Mutating a minibinder against a Methylobacterium response regulator

The target is a response regulator from Methylobacterium, or possibly one domain of it: MPDSSVLVVDDHPVILRACGMVFEEAHAAVYCASDVEEGYRCFVANRPAVVVADLTYRDGSLSGLALIARIRALAPEARILVFSMHDDPTVVARALAAGATGYLLKDTTTSDLLAAFHRVRAGMLSIDHRLAIARREAMPHRFRQDIRQDTRHHTRSLS

The starting design is a 90-residue minibinder: SEEEEFKKRIEKLMYKLEEILEKIEEKKKEGKSYTKEGKRLLKILEKLNDIKEPGDKPPDSDPEYFESTVKSFDSFLKNLFERLLKKAEE

Co-folded model of the target and the binder:
Amino acid sequence: MPDSSVLVVDDHPVILRACGMVFEEAHAAVYCASDVEEGYRCFVANRPAVVVADLTYRDGSLSGLALIARIRALAPEARILVFSMHDDPTVVARALAAGATGYLLKDTTTSDLLAAFHRVRAGMLSIDHRLAIARREAMPHRFRQDIRQDTRHHTRSLS
Amino acid sequence: SEEEEFKKRIEKLMYKLEEILEKIEEKKKEGKSYTKEGKRLLKILEKLNDIKEPGDKPPDSDPEYFESTVKSFDSFLKNLFERLLKKAEE
Repeated sequence: MPDSSVLVVDDHPVILRACGMVFEEAHAAVYCASDVEEGYRCFVANRPAVVVADLTYRDGSLSGLALIARIRALAPEARILVFSMHDDPTVVARALAAGATGYLLKDTTTSDLLAAFHRVRAGMLSIDHRLAIARREAMPHRFRQDIRQDTRHHTRSLS
Repeated sequence: SEEEEFKKRIEKLMYKLEEILEKIEEKKKEGKSYTKEGKRLLKILEKLNDIKEPGDKPPDSDPEYFESTVKSFDSFLKNLFERLLKKAEE
């Protein structure tokens, strides 16, 4: 028996098949679903270690966001990797708020998909470096956080 | 229309990709060589990269059809085949 399992939810048959081949090579048991309702049923039935889900389905809606929220509500421990075209910071933020553990753009390699899978399986946040939210640390200095521990110093020249 | 003909060309090539991946998966499970199927897959990806969108991209509210179906998958599928072919040569 494989040591891990993955559910891939995507309405593009080529992506389902390609991801299946990738994860089988990594020795994961693979479940596939072609829409959000099938994906949810499959999650409930199999409780895979990781869910890899698209956000957009043929009706053009972001119904993957609802899928993520339903899975997170049912299983607080679920590991969910979004695998999507969307690089809009608002969409990325909504996916993370809905309960995604990671977010990877589809313009990528199989090695990057596997790396993201392993990080998400371990419960680690995994955000594609090309996304604006991954670059939060480049924000202007005036947005720096207040540091509560430094209450009595006027300045800190070498902190 | 020109847009509809463009989408049909893309869908035909995507269907062929699905068939080829299915053959590769079948041969891999049977322990058979899939080198020919892999080379055909790369040729189809090359054809997809040679297709030009008509005029400007559609003004739909979500990712454009061409990018959401074809261009964003290209590097992923090429990478997959290269890894599978490398393993088949072991």

The binder meets the target with its first and third helices. Helix 1 lies along the target helix carrying Val14, Arg17, Ala18 and Met21. Helix 3 runs from target Met85, past the loop from Lys106 to Thr109, to Thr110 and Glu25. All structures and effects of mutations described here are computed, not measured. Each mutant is made from the working design, the best binder sequence so far, and compared with it.

1. N79R replaces an asparagine in helix 3 that rests against target Thr109 and Thr110 and hydrogen-bonds to the latter, including its backbone. Computed binding goes down, and the mutant has no reliable pose. Thr110 lies at the start of a helix, where exposed backbone NH groups welcome a short hydrogen-bond acceptor, so a long, positive arginine is probably a poor match.

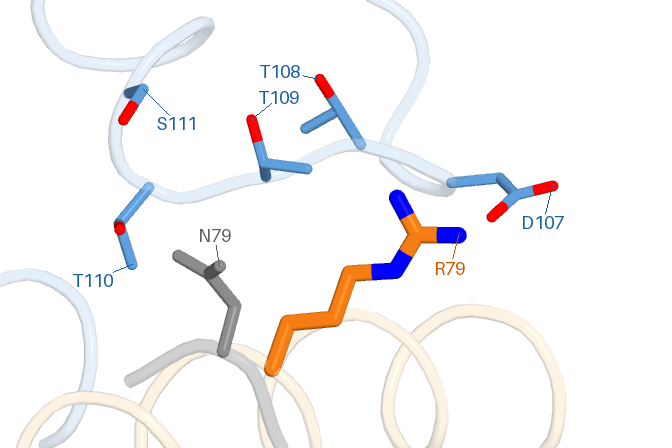
N79R near target Thr109 and Thr110, with the old side chain gray, the new one orange and target residues blue. In every panel, a dashed line is a polar contact in that particular model; only those that persist from model to model count as bonds in the text.

2. F73Q/F76Y alters two aromatic residues in helix 3. Phe73 touches target His12, Ile15 and Lys106, while Phe76 sits in a pocket formed by target Ala18, Cys19, Phe83, Leu113 and Thr108 to Thr110. The pair is predicted to be very harmful, leaving the binder's placement uncertain. Both mutations bring polar groups to largely nonpolar surfaces, and either could be responsible.

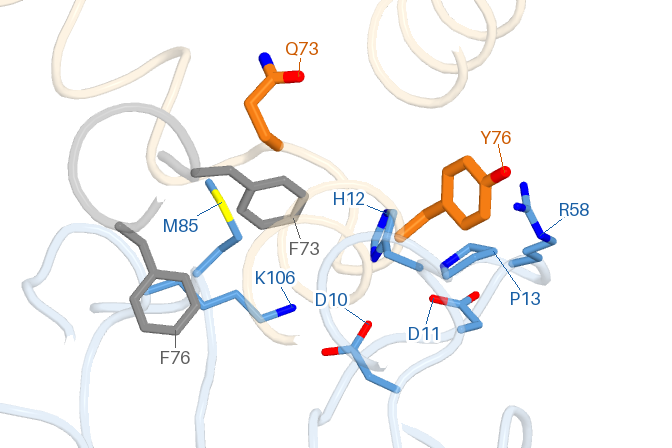
F73Q/F76Y overlaid on the earlier pose, with target His12, Met85 and Lys106.

3. E22D/F76N/K87R changes the pocket phenylalanine, a glutamate lying against target Arg17, and a lysine that forms a salt bridge with target Glu25. Computed binding falls sharply, with no dependable pose. Two of the mutations keep their charge, so suspicion falls on the small, polar Asn76, although it is not tested alone.

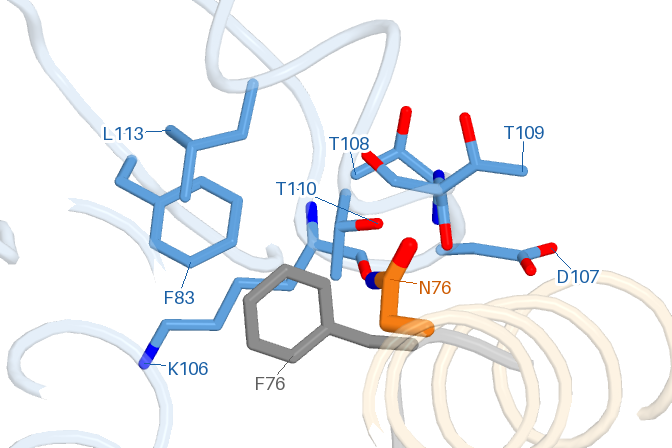
F76N overlaid on the earlier pose, among target Phe83, Thr108 and Leu113.

4. I24V/E25P/S75D involves both helices. Binder Ile24 grazes target Met21, binder Glu25 pairs with target Arg17, and Ser75 hydrogen-bonds to target Asp107 and the Thr108 backbone. The set is predicted to be strongly harmful, and no clear complex emerges. Proline may disrupt helix 1 as well as removing a salt bridge, and Asp75 may repel target Asp107.

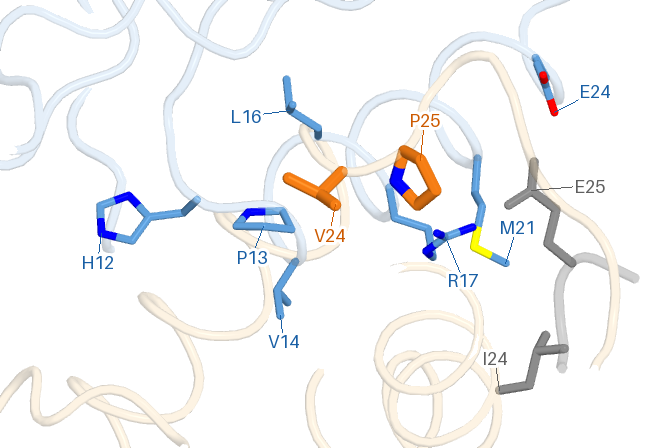
I24V and E25P overlaid on the earlier pose, near target Arg17, Met21 and Glu24.

5. L21K/E22R changes neighbors in helix 1. Leu21 nestles among target Arg17, Ala18 and Met21, and Glu22 also touches that arginine. Computed binding goes far down, and the pose becomes uncertain. The likely trouble is added positive charge beside target Arg17, together with the loss of a hydrophobic contact.

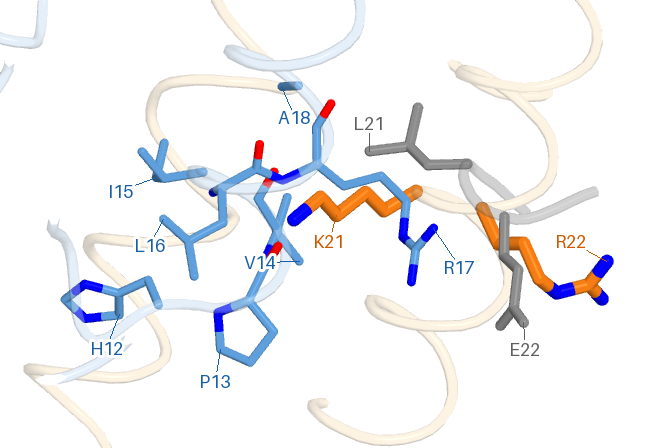
L21K/E22R overlaid on the earlier pose, near target Val14, Arg17 and Ala18.

6. F73I replaces only the ring that contacts target His12, Ile15 and Lys106. It is predicted to be helpful. Ile73 lies against target Val14 and Ile15, and binder Met14 and Tyr65 now reach target His12, though Ser75 loses its hydrogen bond to the target Thr108 backbone. A smaller hydrophobic side chain seems to let the surrounding surfaces settle together. F73I enters the working design.

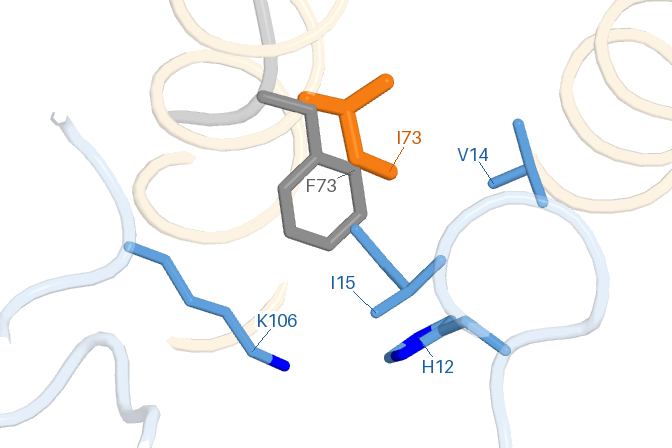
F73I with target His12, Val14, Ile15 and Lys106.

7. L17F/I24M changes two helix 1 residues that only brush the target, at Val14 and Met21 respectively. Computed binding drops steeply, and no trustworthy pose remains. Such light contacts do not explain the loss; the new side chains may disturb the binder's own packing.

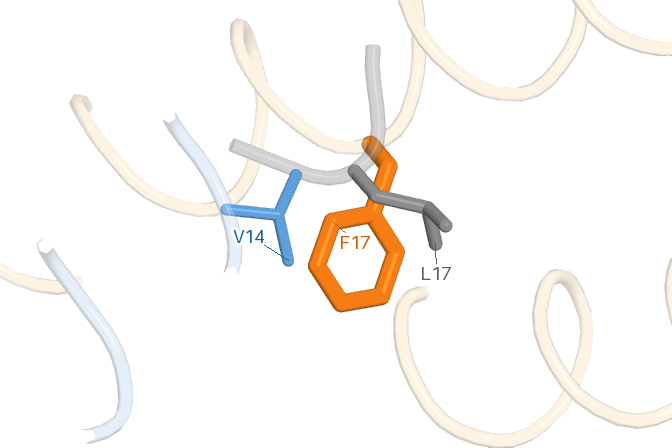
L17F beside target Val14.

8. I73F/L80M/R83S restores the ring at position 73, where isoleucine touches target Val14 and Ile15. It also replaces Leu80, which lies on target Ala18 and Thr110, and Arg83, now paired with target Glu25. The combination is predicted to be very harmful, with no settled placement. It undoes a helpful mutation and removes a salt bridge, so the effect of Met80 cannot be separated out.

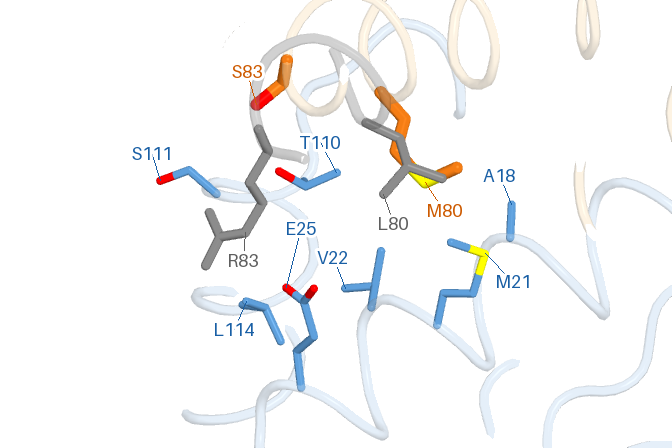
L80M and R83S near target Ala18, Glu25, Thr110 and Ser111.

9. S72A/S75I replaces two serines in helix 3, the first touching target Lys106 and the second hydrogen-bonded to target Asp107. Computed binding goes up greatly. Ala72 contacts target Met85, Lys106 and Asp107, and Ile75 covers target Asp107 and Thr108. The gain comes despite losing some packing on target His12 and a salt bridge from binder Glu11 to target Arg58. Nonpolar contact with this loop seems worth more than the serine's hydrogen bond, and alanine may also steady the helix. Both mutations are kept, and they share the credit.

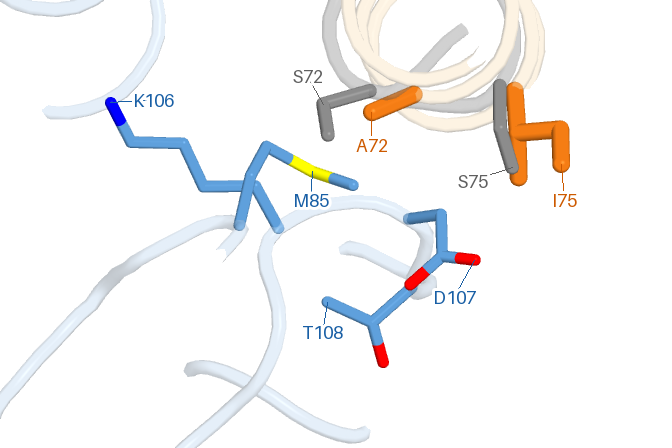
S72A/S75I with target Met85, Lys106, Asp107 and Thr108.

10. L17Q/E22W/F76Y changes the leucine skimming target Val14, the glutamate on target Arg17 and the pocket phenylalanine. A large fall in computed binding follows, without a reliable pose. As in mutant 2, the pocket may not accept tyrosine's hydroxyl, but the other mutations could equally be at fault.

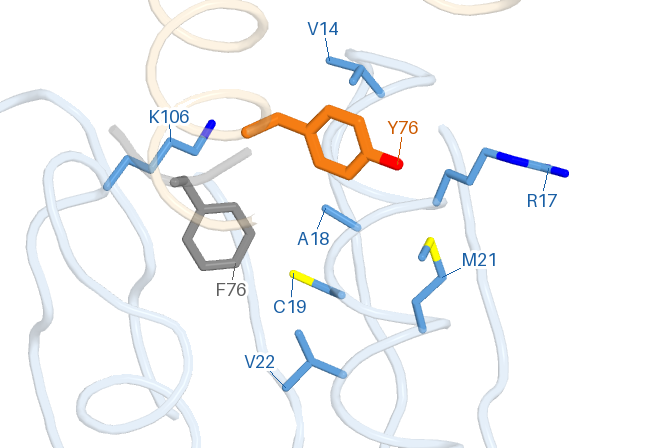
F76Y with target Ala18, Cys19 and Val22.

11. L17F/E18D/E22Q again alters Leu17, at the edge of target Val14, along with two glutamates touching target Arg17. Of these, Glu18 forms a salt bridge with the arginine and also lies across target Pro13 and Val14. The mutant is predicted to bind far more weakly, and its position is unresolved. Shortening one acid and neutralizing the other may loosen the hold on Arg17, though L17F was also present in the much weaker mutant 7.

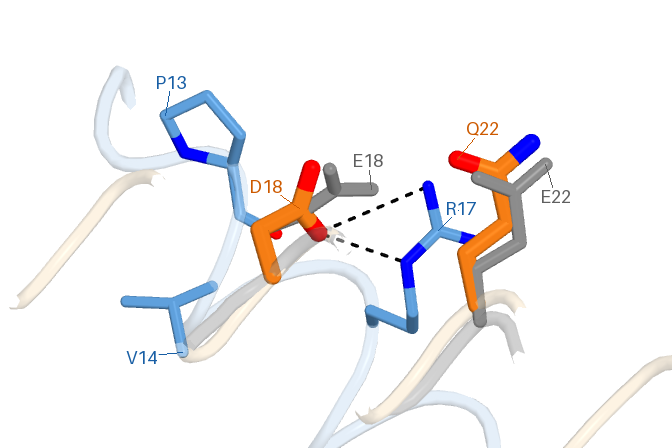
E18D and E22Q near target Pro13, Val14 and Arg17.

12. E18A/E25K/R83K changes three charged residues. Binder Glu18 and Glu25 both pair with target Arg17, while Arg83 pairs with target Glu25 and hydrogen-bonds to target Ser111. Computed binding goes down heavily, and no convincing complex is found. Removing one acid and reversing the charge of another probably leaves target Arg17 poorly matched, and Lys83 may add to the loss.

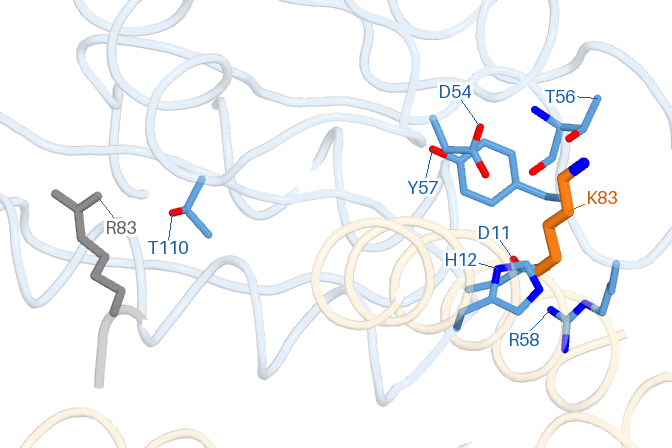
R83K overlaid on the earlier pose, with target His12, Arg58 and Thr110.

13. E18I exchanges the glutamate on target Pro13, Val14 and Arg17 for a hydrophobic residue. This single mutation is predicted to be very harmful, and the pose is no longer well defined. Isoleucine could still offer packing but no salt bridge. Together with the aspartate and alanine mutants, this suggests that the position needs both charge and reach.

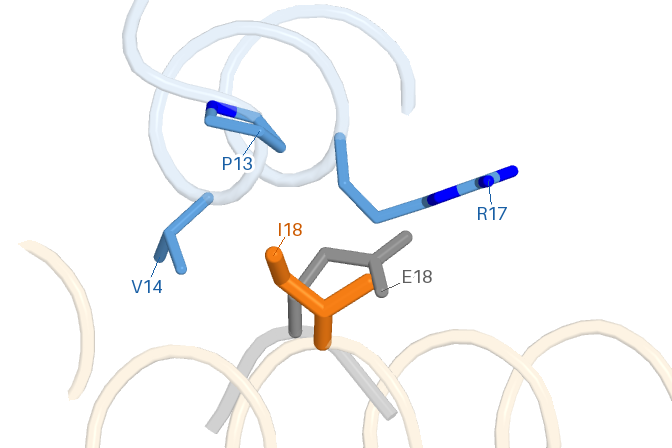
E18I beside target Pro13, Val14 and Arg17.

14. R83K, now alone, replaces the arginine linking target Glu25 and Ser111. Computed binding plunges, with no dependable placement. Positive charge is apparently not enough: arginine's broad guanidinium group can engage both partners at once, which lysine's single amino group may not manage.

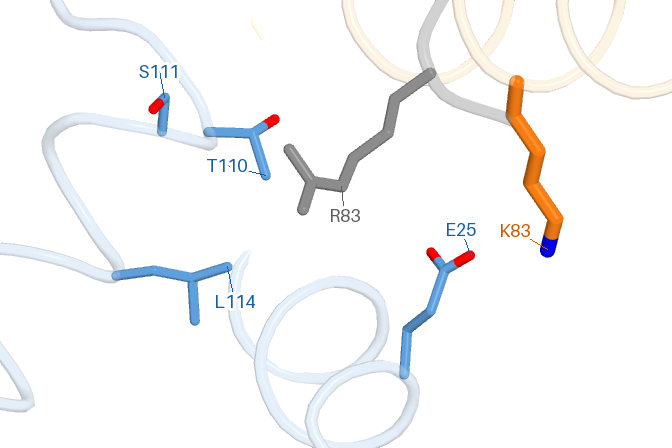
R83K near target Glu25, Thr110 and Ser111.

15. S68K/N79D/K87Q spans helix 3. Ser68 touches target Met85, Asn79 hydrogen-bonds to target Thr110, and Lys87 pairs with target Glu25. The set is predicted to be helpful. Lys68 stays on Met85 and adds a salt bridge to target Asp87, Asp79 keeps the hydrogen bonds to Thr110, and Gln87 hydrogen-bonds to Glu25. Binder Leu84 also regains contact with target Met21. The new salt bridge may contribute, as may a negative charge at the start of the target helix, in keeping with mutant 1. No mutation is isolated, and all three join the working design.

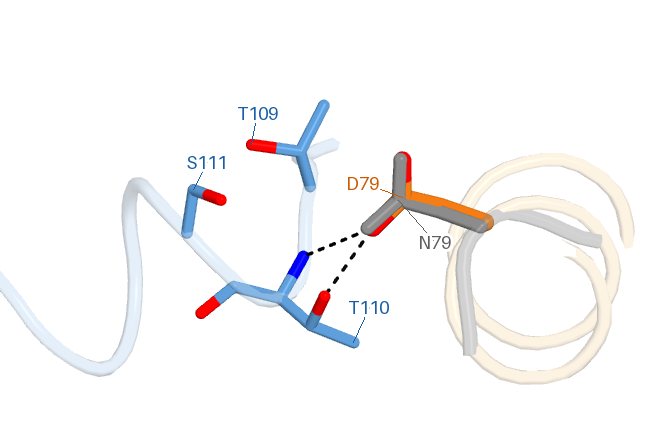
N79D beside target Thr109, Thr110 and Ser111.

16. E22D shortens a glutamate that by now forms a salt bridge with target Arg17. Computed binding goes down. Asp22 keeps the bridge and binder Gln87 gains packing on target Glu25, but binder Met14 and Leu77 lose touch with target His12 and Val14 respectively. The shorter side chain may hold its partner only by shifting the binder, at a cost elsewhere.

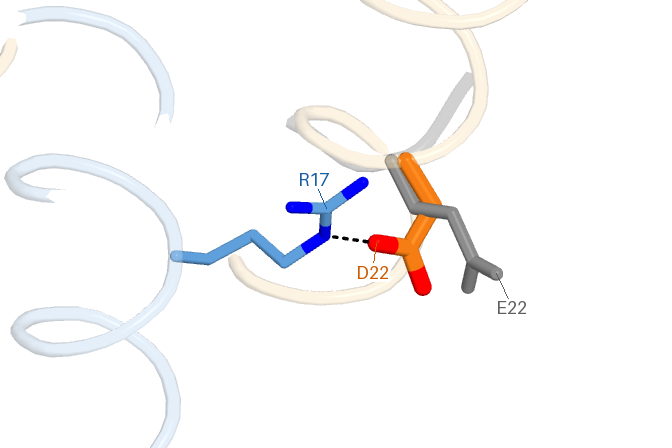
E22D beside target Arg17.

17. K68R/F76I/Q87M replaces the lysine on target Met85 and Asp87, the pocket phenylalanine, and the glutamine bonded to target Glu25. These mutations are predicted to be strongly harmful, leaving the pose in doubt. Isoleucine may underfill the pocket, and methionine cannot replace glutamine's hydrogen bond, but their effects cannot be told apart.

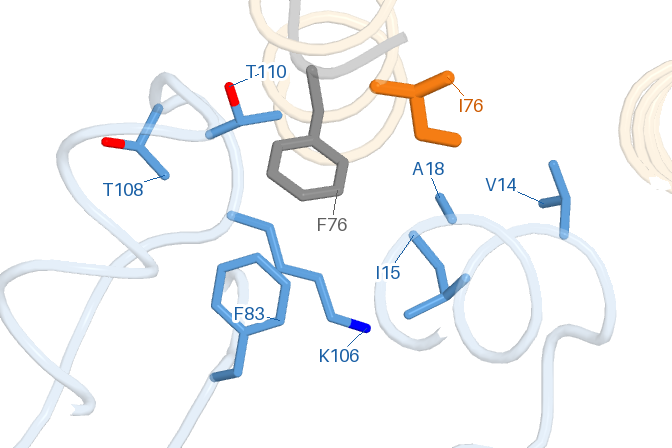
F76I overlaid on the earlier pose, among target Ala18, Phe83, Thr108 and Thr110.

The best design is mutant 15, which differs from the start by S68K/S72A/F73I/S75I/N79D/K87Q. Its computed binding is far stronger, and its interface is predicted with confidence: SEEEEFKKRIEKLMYKLEEILEKIEEKKKEGKSYTKEGKRLLKILEKLNDIKEPGDKPPDSDPEYFEKTVKAIDIFLKDLFERLLKQAEE

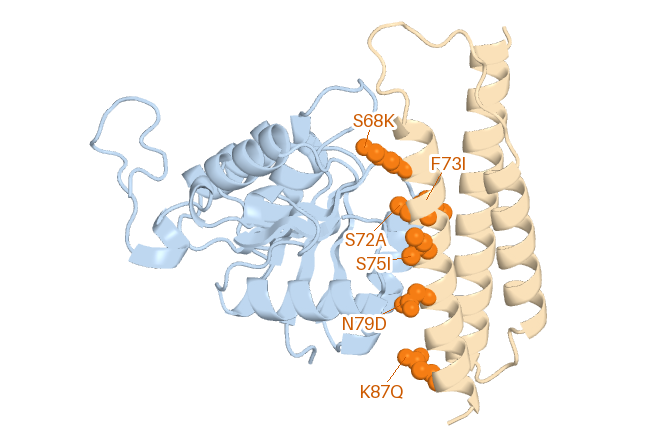
The final complex, with the target pale blue, the binder pale orange and side chains that differ from the start as orange spheres.

Against this target, the predictions favor a hydrophobic center bordered by well-matched polar groups. Binder Phe76 fills the pocket by target Ala18, Phe83 and Leu113. Every mutant replacing it has much lower computed binding, although it is never changed alone. Leucines 21, 77, 80 and 84 cover target Val14, Ala18 and Met21. Position 73 prefers isoleucine to phenylalanine beside target Ile15, and the nonpolar pair Ala72 and Ile75 suits the target loop from Lys106 to Thr108.

Around this center, the predictions favor glutamates at binder positions 18, 22 and 25 for target Arg17, a short acceptor at 79 for target Thr110, and arginine at 83 for target Glu25 and Ser111. Lys68 and Gln87 are favored in combination with Asp79. The clearest things to avoid are isoleucine at 18, aspartate at 22, arginine at 79 and lysine at 83. Combined mutants also argue, less directly, against positive charges facing target Arg17, proline in helix 1, polar groups in the pocket and casual changes at binder positions 17 and 24.